Binder changes against a bacterial PqqD family protein

Target sequence: MENKRNPMRKQDLVWREVDGEVVILTSDNKLMHVLNDVGSRIWTLLDGEHDLAAIAAIISTEYGEAEDTIKKDLVEHLEKLRQLNLLEE

Starting minibinder sequence: SIEELAKELGFDPGDVEAIKKLAKRLYSKVKEAIAELRKNKRSLKFKEIEIEITESDFSEIFKHFSEDDKAKVEDFAYELIRIFILFFGEEDQ

Backbone model:
Amino acid sequence: MENKRNPMRKQDLVWREVDGEVVILTSDNKLMHVLNDVGSRIWTLLDGEHDLAAIAAIISTEYGEAEDTIKKDLVEHLEKLRQLNLLEE
Amino acid sequence: SIEELAKELGFDPGDVEAIKKLAKRLYSKVKEAIAELRKNKRSLKFKEIEIEITESDFSEIFKHFSEDDKAKVEDFAYELIRIFILFFGEEDQ
């Protein structure tokens, strides 16, 4: 079943912002993921209150890049986060 | 603080220094990853670096723990990692 609701980071994950970059501990506590600048900003927006278009618009404004380009990259990033088991389904 | 959380988990006060060494070791790995990610700062591609928390990270630190606290570390290994992430950087300044 395809989940088309607002993307949301898993609520049981431990993460923290370090010098502006987000560090995420996996649920098995074996890995930490350190996200780059734009990935960290998107991570903070994965709060269940922003749909994909809203996130793309915010990032487009903050980073000065075309919304369609951001949206394509965002879809790919969210798919990767899902494969890493970092998003709520 | 790390001291307060170690006390709540029942660790000996003498083992707090070993707990702090583990936190510093993991923090150093995070800072190296941040430096690497910043080499390509202009990219709007999403990038991440995976840091593996290895058995050797724990083995190096375990030798500094009392025997009683080694059992606690094994029981609370994942909680200790969670504590370290929550307190990254607070004890270095």
């Amino acid at each position: 079943m395809e989940n088309k609701r607002n993307p949301m980071r898993k609520q049981d994950l431990v993460w923290r912002e370090v010098d502006g970059e987000v560090v995420i501990l996996t649920s098995d506590n074996k890995l930490m993921h350190v996200l780059n600048d734009v990935g960290s900003r998107i991570w903070t927006l994965l709060d269940g209150e922003h749909d994909l278009a809203a996130i793309a618009a915010i990032i487009s404004t903050e980073y000065g890049e075309a919304e369609d380009t951001i949206k394509k990259d965002l879809v790919e990033h969210l798919e990767k986060l899902r494969q890493l088991n970092l998003l709520e389904e | 603080s790390i001291e307060e959380l170690a006390k709540e988990l029942g660790f000996d006060p003498g083992d707090v220094e070993a707990i702090k060494k583990l936190a510093k070791r993991l923090y150093s790995k995070v800072k190296e990853a941040i430096a690497e990610l910043r080499k390509n700062k202009r990219s709007l591609k999403f990038k991440e670096i995976e840091i593996e928390i290895t058995e050797s990270d724990f083995s190096e630190i375990f030798k500094h723990f009392s025997e009683d606290d080694k059992a606690k570390v094994e029981d609370f290994a994942y909680e200790l990692i969670r504590i370290f992430i929550l307190f990254f950087g607070e004890e270095d300044q």

The site centred on a target strand, L31 to L35, which paired with the binder's first strand through backbone hydrogen bonds. Binder helices 2 and 4 covered the neighbouring hydrophobic surface of target V14, V18, V23, L25 and M32, while a binder loop reached target N36, D73 and H77. All structures and outcomes here were predicted computationally, and none was tested experimentally.

1. With I34->H + F46->H + E50->Y, the binder was predicted to grip the target far more loosely than the starting sequence did. Binder I34 had packed against target V18 and E21, F46 against target H77, and E50 against target H33. The variant had no reliable placement, so its contacts could not be read.

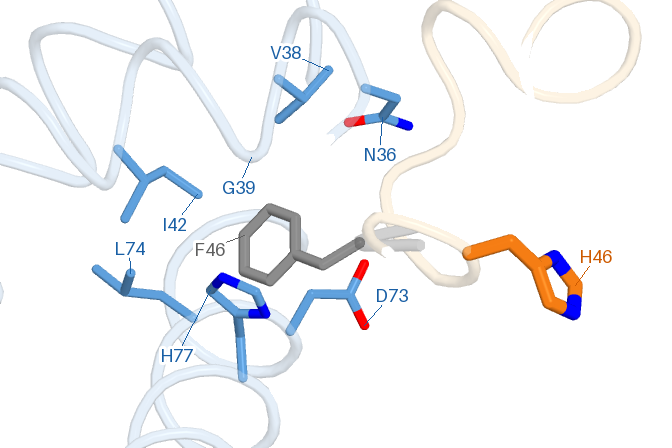
Binder F46->H near target V38, I42, D73 and H77, with the old side chain gray, the new one orange and target residues blue. In every panel, a dashed line is a polar contact in that particular model; a bond that most other predictions lack is treated as absent in the text.

2. For L44->K + Y78->R + I85->V, we expected stronger binding than the parent's. Binder R78 added a hydrogen bond to the backbone of target N29, which tyrosine had only leaned on, and binder E79 and R82 also bonded to N29. Position 44 kept its partners, while position 85 lost target W15 and M32. The polar network may have helped, though no change was isolated. This became the parent sequence.

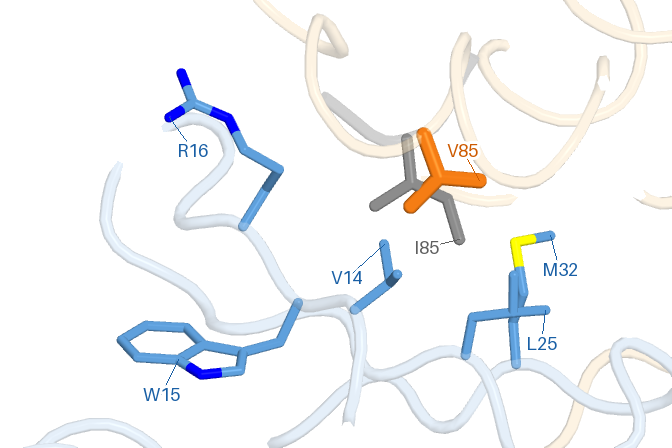
Binder I85->V beside target V14, W15, L25 and M32.

3. In the presence of F88->L, predicted binding appeared diminished. The binder's phenylalanine had only grazed target R16, E17, V18 and M32; leucine packed against target V18 and V23 and made a backbone hydrogen bond to R16. Binder L26 and V30, however, lost target M32 and V18, so the gain may have cost helix 2 some packing.

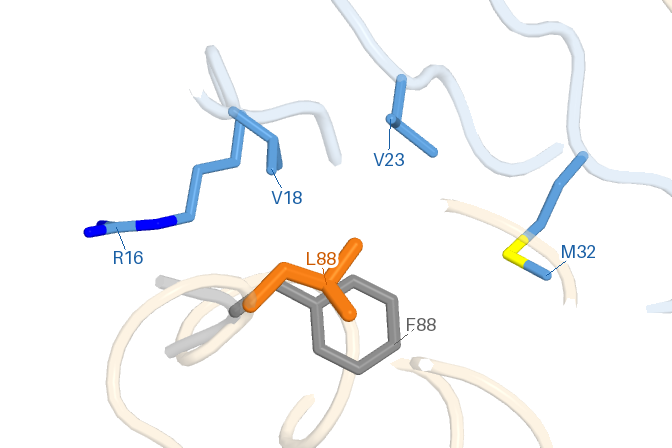
Binder F88->L among target R16, V18, V23 and M32.

4. For L86->Q, the computed affinity held steady, and the parent was kept. Glutamine gave up leucine's packing on target V14 but retained the backbone hydrogen bond to target R16, suggesting that this side-chain contact mattered little.

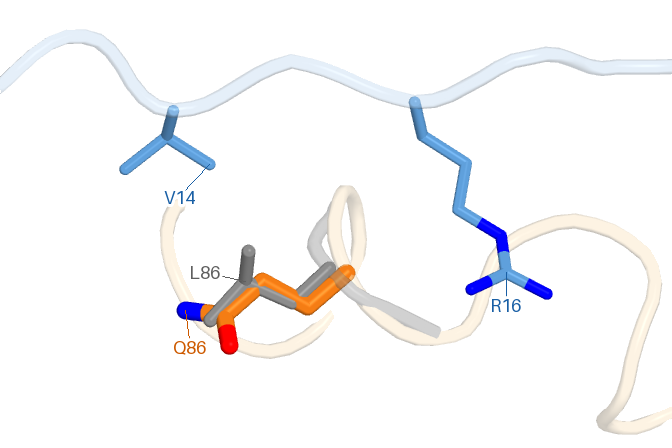
Binder L86->Q next to target V14 and R16.

5. Once L37->V + F46->Y + E50->Q were made, the modelled grip was much looser than the parent's. Binder V37 kept leucine's partners, but position 46 lost target K80 and position 50 lost target L31. Binder E79 and R82 also stopped bonding to target N29. No single change could be blamed.

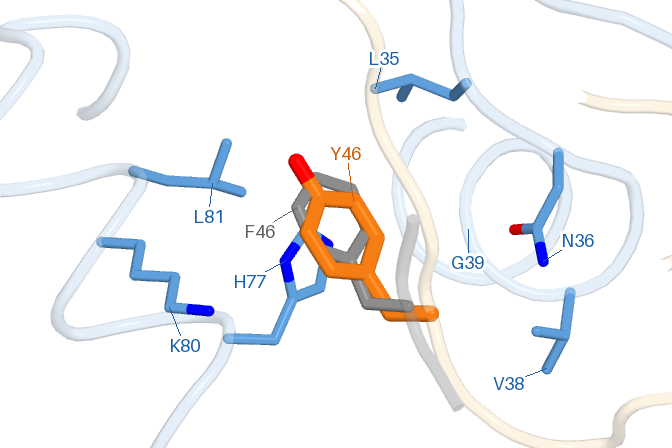
Binder F46->Y near target L35, G39, H77 and K80.

6. For Y27->R, we expected weaker binding than the parent's. The tyrosine, in binder helix 2, had rested on target V18, whereas arginine found no lasting partner. The nearby salt bridge from binder K31 to target D19 also went. An aromatic ring probably covered the valine better than a flexible, charged chain could.

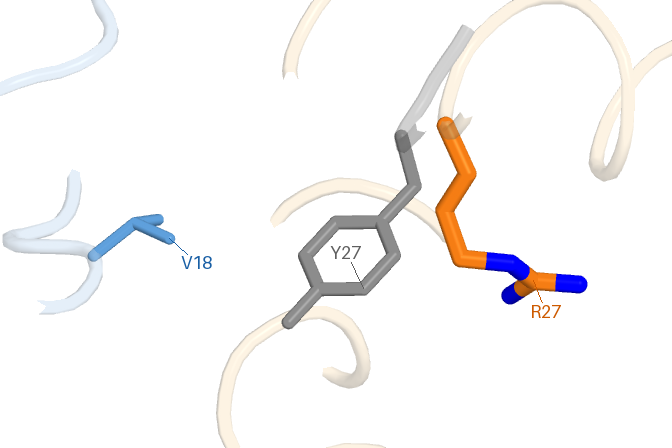
Binder Y27->R beside target V18.

7. With V30->Y, binding appeared greatly diminished in the prediction. The binder's valine had nestled among target V18, V23, M32 and V34, and tyrosine retained only V23 and V34. Binder I34 also lost target V18, as though the ring was too bulky and disturbed the seating of helix 2.

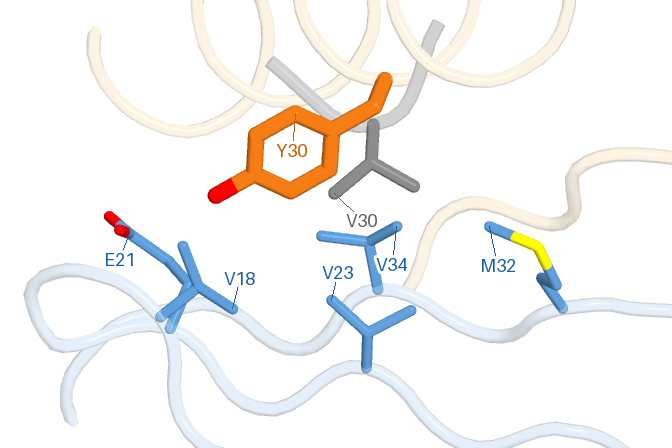
Binder V30->Y among target V18, V23, M32 and V34.

8. For K47->P, the predicted affinity improved. In the loop before the binder's strand, proline kept the packing and main-chain pairing with target N36, though another hydrogen bond to N36 disappeared. Binder K45 gained packing on target D73, while binder K44 left target Y63 and E65. Proline may have stiffened the loop in a suitable shape. This became the parent sequence.

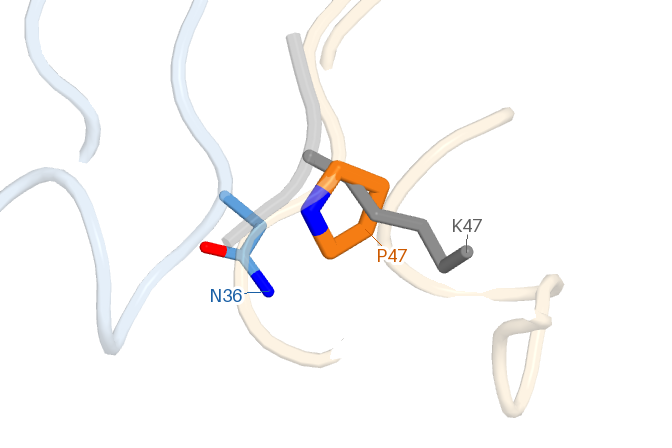
Binder K47->P against target N36.

9. With I34->R + E50->I + F87->N, the binder was predicted to hold on far more loosely than the parent. Binder R34 formed a salt bridge with target E21 but abandoned isoleucine's packing on target V18. Position 50 kept its partners, and N87 merely brushed target R16. Binder Y27 and K31 lost target V18 and D19, which may have outweighed the new charge pair.

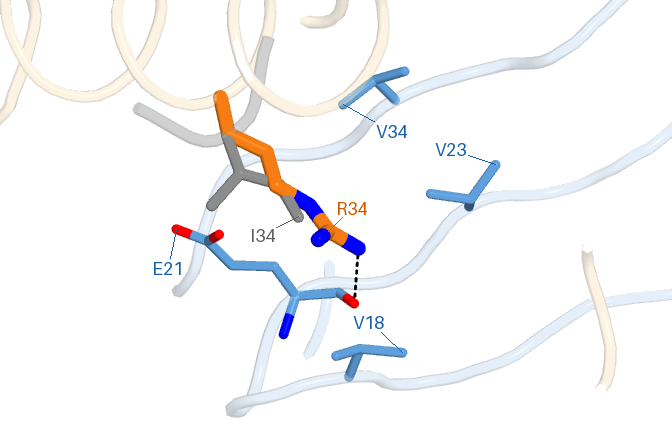
Binder I34->R near target V18, E21, V23 and V34.

10. For I34->R + E60->D + D75->K, we expected much weaker binding than the parent's. Binder positions 60 and 75 had no lasting target contact before or after. Arginine again paired with target E21, and hydrogen-bonded to the backbone of target V18 instead of packing on it. The repeat cast suspicion on arginine, although it was never tried alone.

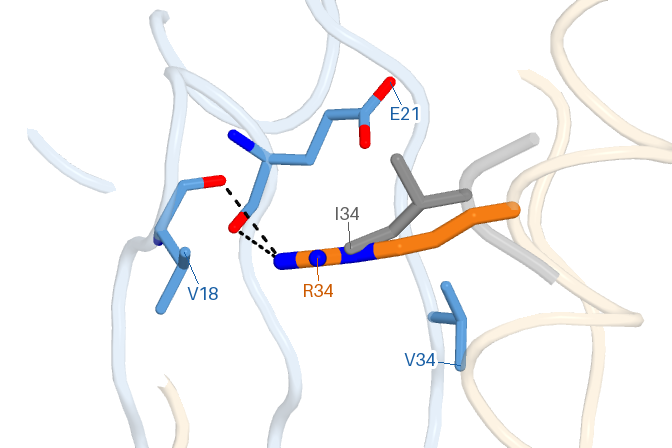
Binder I34->R beside target V18, E21 and V34.

11. In the presence of I34->A + R38->Q + I49->L, modelled binding appeared sharply diminished. Binder A34 no longer reached target V18, and Q38 lost arginine's salt bridge to target E21 and hydrogen bond to the target D19 backbone. Binder L49 preserved the strand pairing with target V34, making the helix 2 losses the likelier cause.

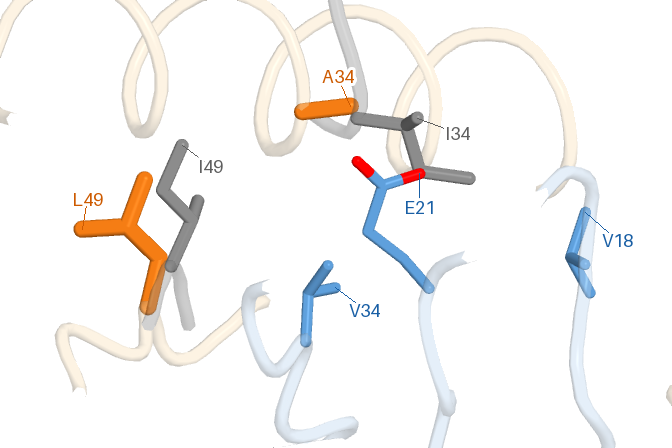
Binder I49->L and I34->A with target V18, E21 and V34.

12. For F88->L, now on the parent containing P47, the computed affinity declined steeply. Leucine traded phenylalanine's contact with target R16 for target V18 and V23, while binder Y27, V30 and K31 each lost a partner. As before, leucine seemed to compete with helix 2 for this surface.

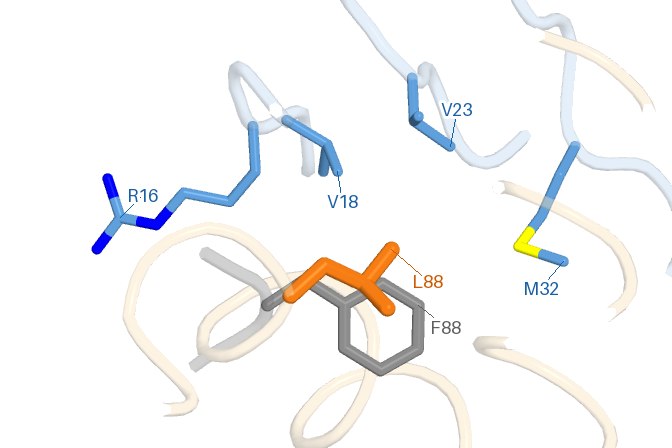
Binder F88->L with target R16, V18, V23 and M32.

13. Once I34->Y + L86->G + F88->M were made, the predicted grip was far looser than the parent's. The original side chains had touched target V18 and E21, V14, and R16, respectively. The variant could not be positioned with confidence, so crowding by tyrosine or helix loosening by glycine remained conjecture.

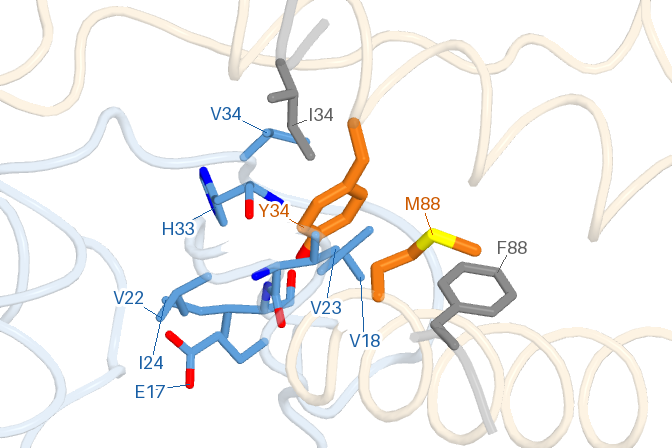
Binder I34->Y and F88->M near target E17, V18, V23 and V34, with the variant laid onto the earlier design's pose.

14. For E48->I, we expected weaker binding than the parent's. On the binder's strand, glutamate had hydrogen-bonded to target H33 and formed a salt bridge with target K80. Isoleucine packed on target H33, L35 and H77 but could make neither bond, and binder P47 lost its main-chain pairing with target N36. Extra hydrophobic contact apparently did not compensate.

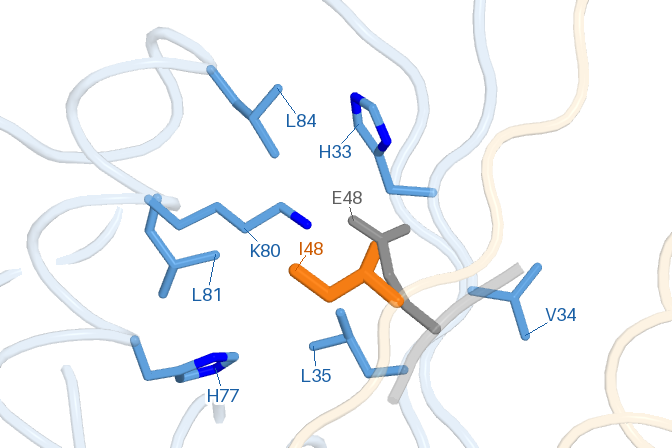
Binder E48->I among target H33, L35, H77 and K80.

15. With Y27->N + R78->Q + L86->D, predicted binding appeared greatly diminished. Binder N27 left target V18, and Q78 lost arginine's contact with target K30 and hydrogen bond to target N29. Binder D86 gained a salt bridge to target R16 but lost the backbone bond that glutamine had preserved. Any of the three could have contributed.

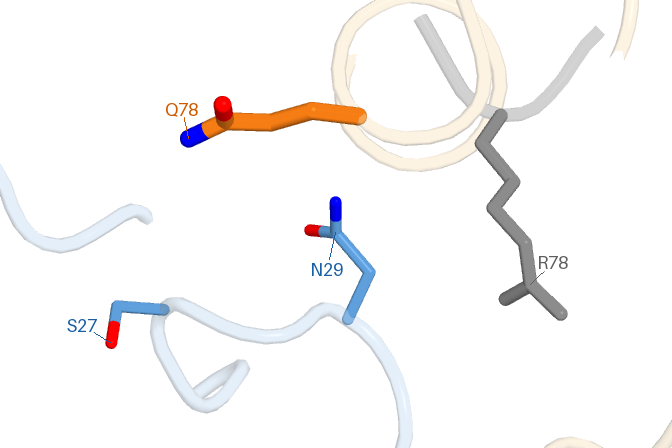
Binder R78->Q near target S27 and N29, with the old binder laid onto the new pose.

16. For K31->A, the computed affinity fell steeply. The lysine in binder helix 2 had packed against target D19 and formed a salt bridge with it; alanine made no lasting contact. Binder Y27 also lost target V18, suggesting that the charge pair helped anchor the helix.

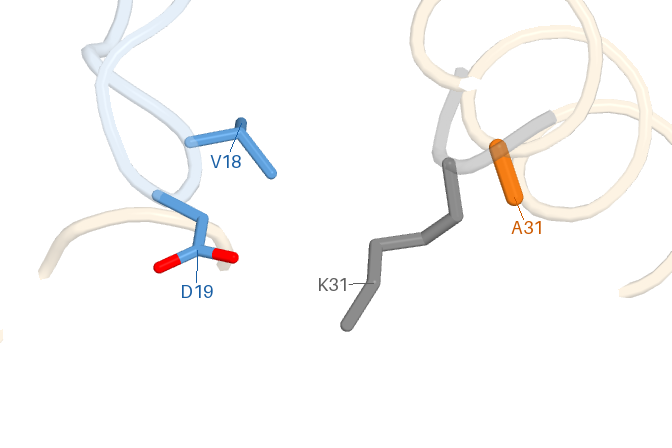
Binder K31->A beside target V18 and D19.

The best design was variant 8, carrying L44->K + K47->P + Y78->R + I85->V. It was predicted to bind far better than the start, with a confidently modelled interface.

Final sequence: SIEELAKELGFDPGDVEAIKKLAKRLYSKVKEAIAELRKNKRSKKFPEIEIEITESDFSEIFKHFSEDDKAKVEDFARELIRIFVLFFGEEDQ

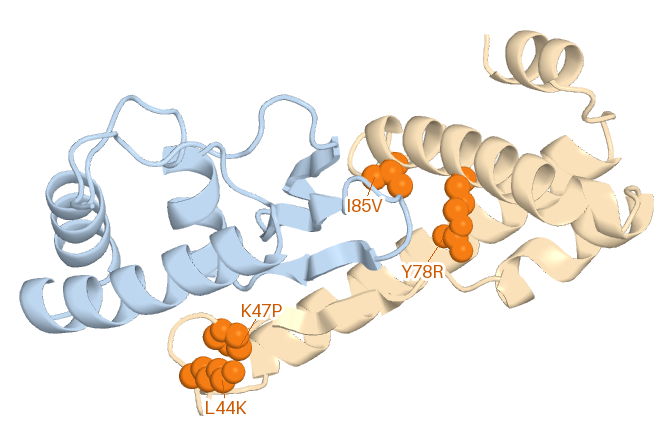
The final complex, with the target pale blue, the binder pale orange and side chains differing from the start as orange spheres.

The predictions favored a binder that paired with the target's backbone from K30 to N36, with proline at binder 47 leading into the strand and glutamate at 48 meeting target H33 and K80. On the surface around target V18, they favored an aromatic residue at binder 27, a compact hydrophobic one at 30 and, less certainly, isoleucine at 34. Lysine at binder 31 suited target D19. Arginines at binder 38 and 78, facing target E21 and N29, and phenylalanine at 46, against the target's helices, belonged to the best design but were never tested singly. Binder 86 tolerated glutamine.

The predictions disfavored tyrosine at binder 30, arginine at 27, leucine at 88 and the removal of charge at 31 or 48. New contacts generally failed to pay when helix 2 lost existing ones around target V18 and D19.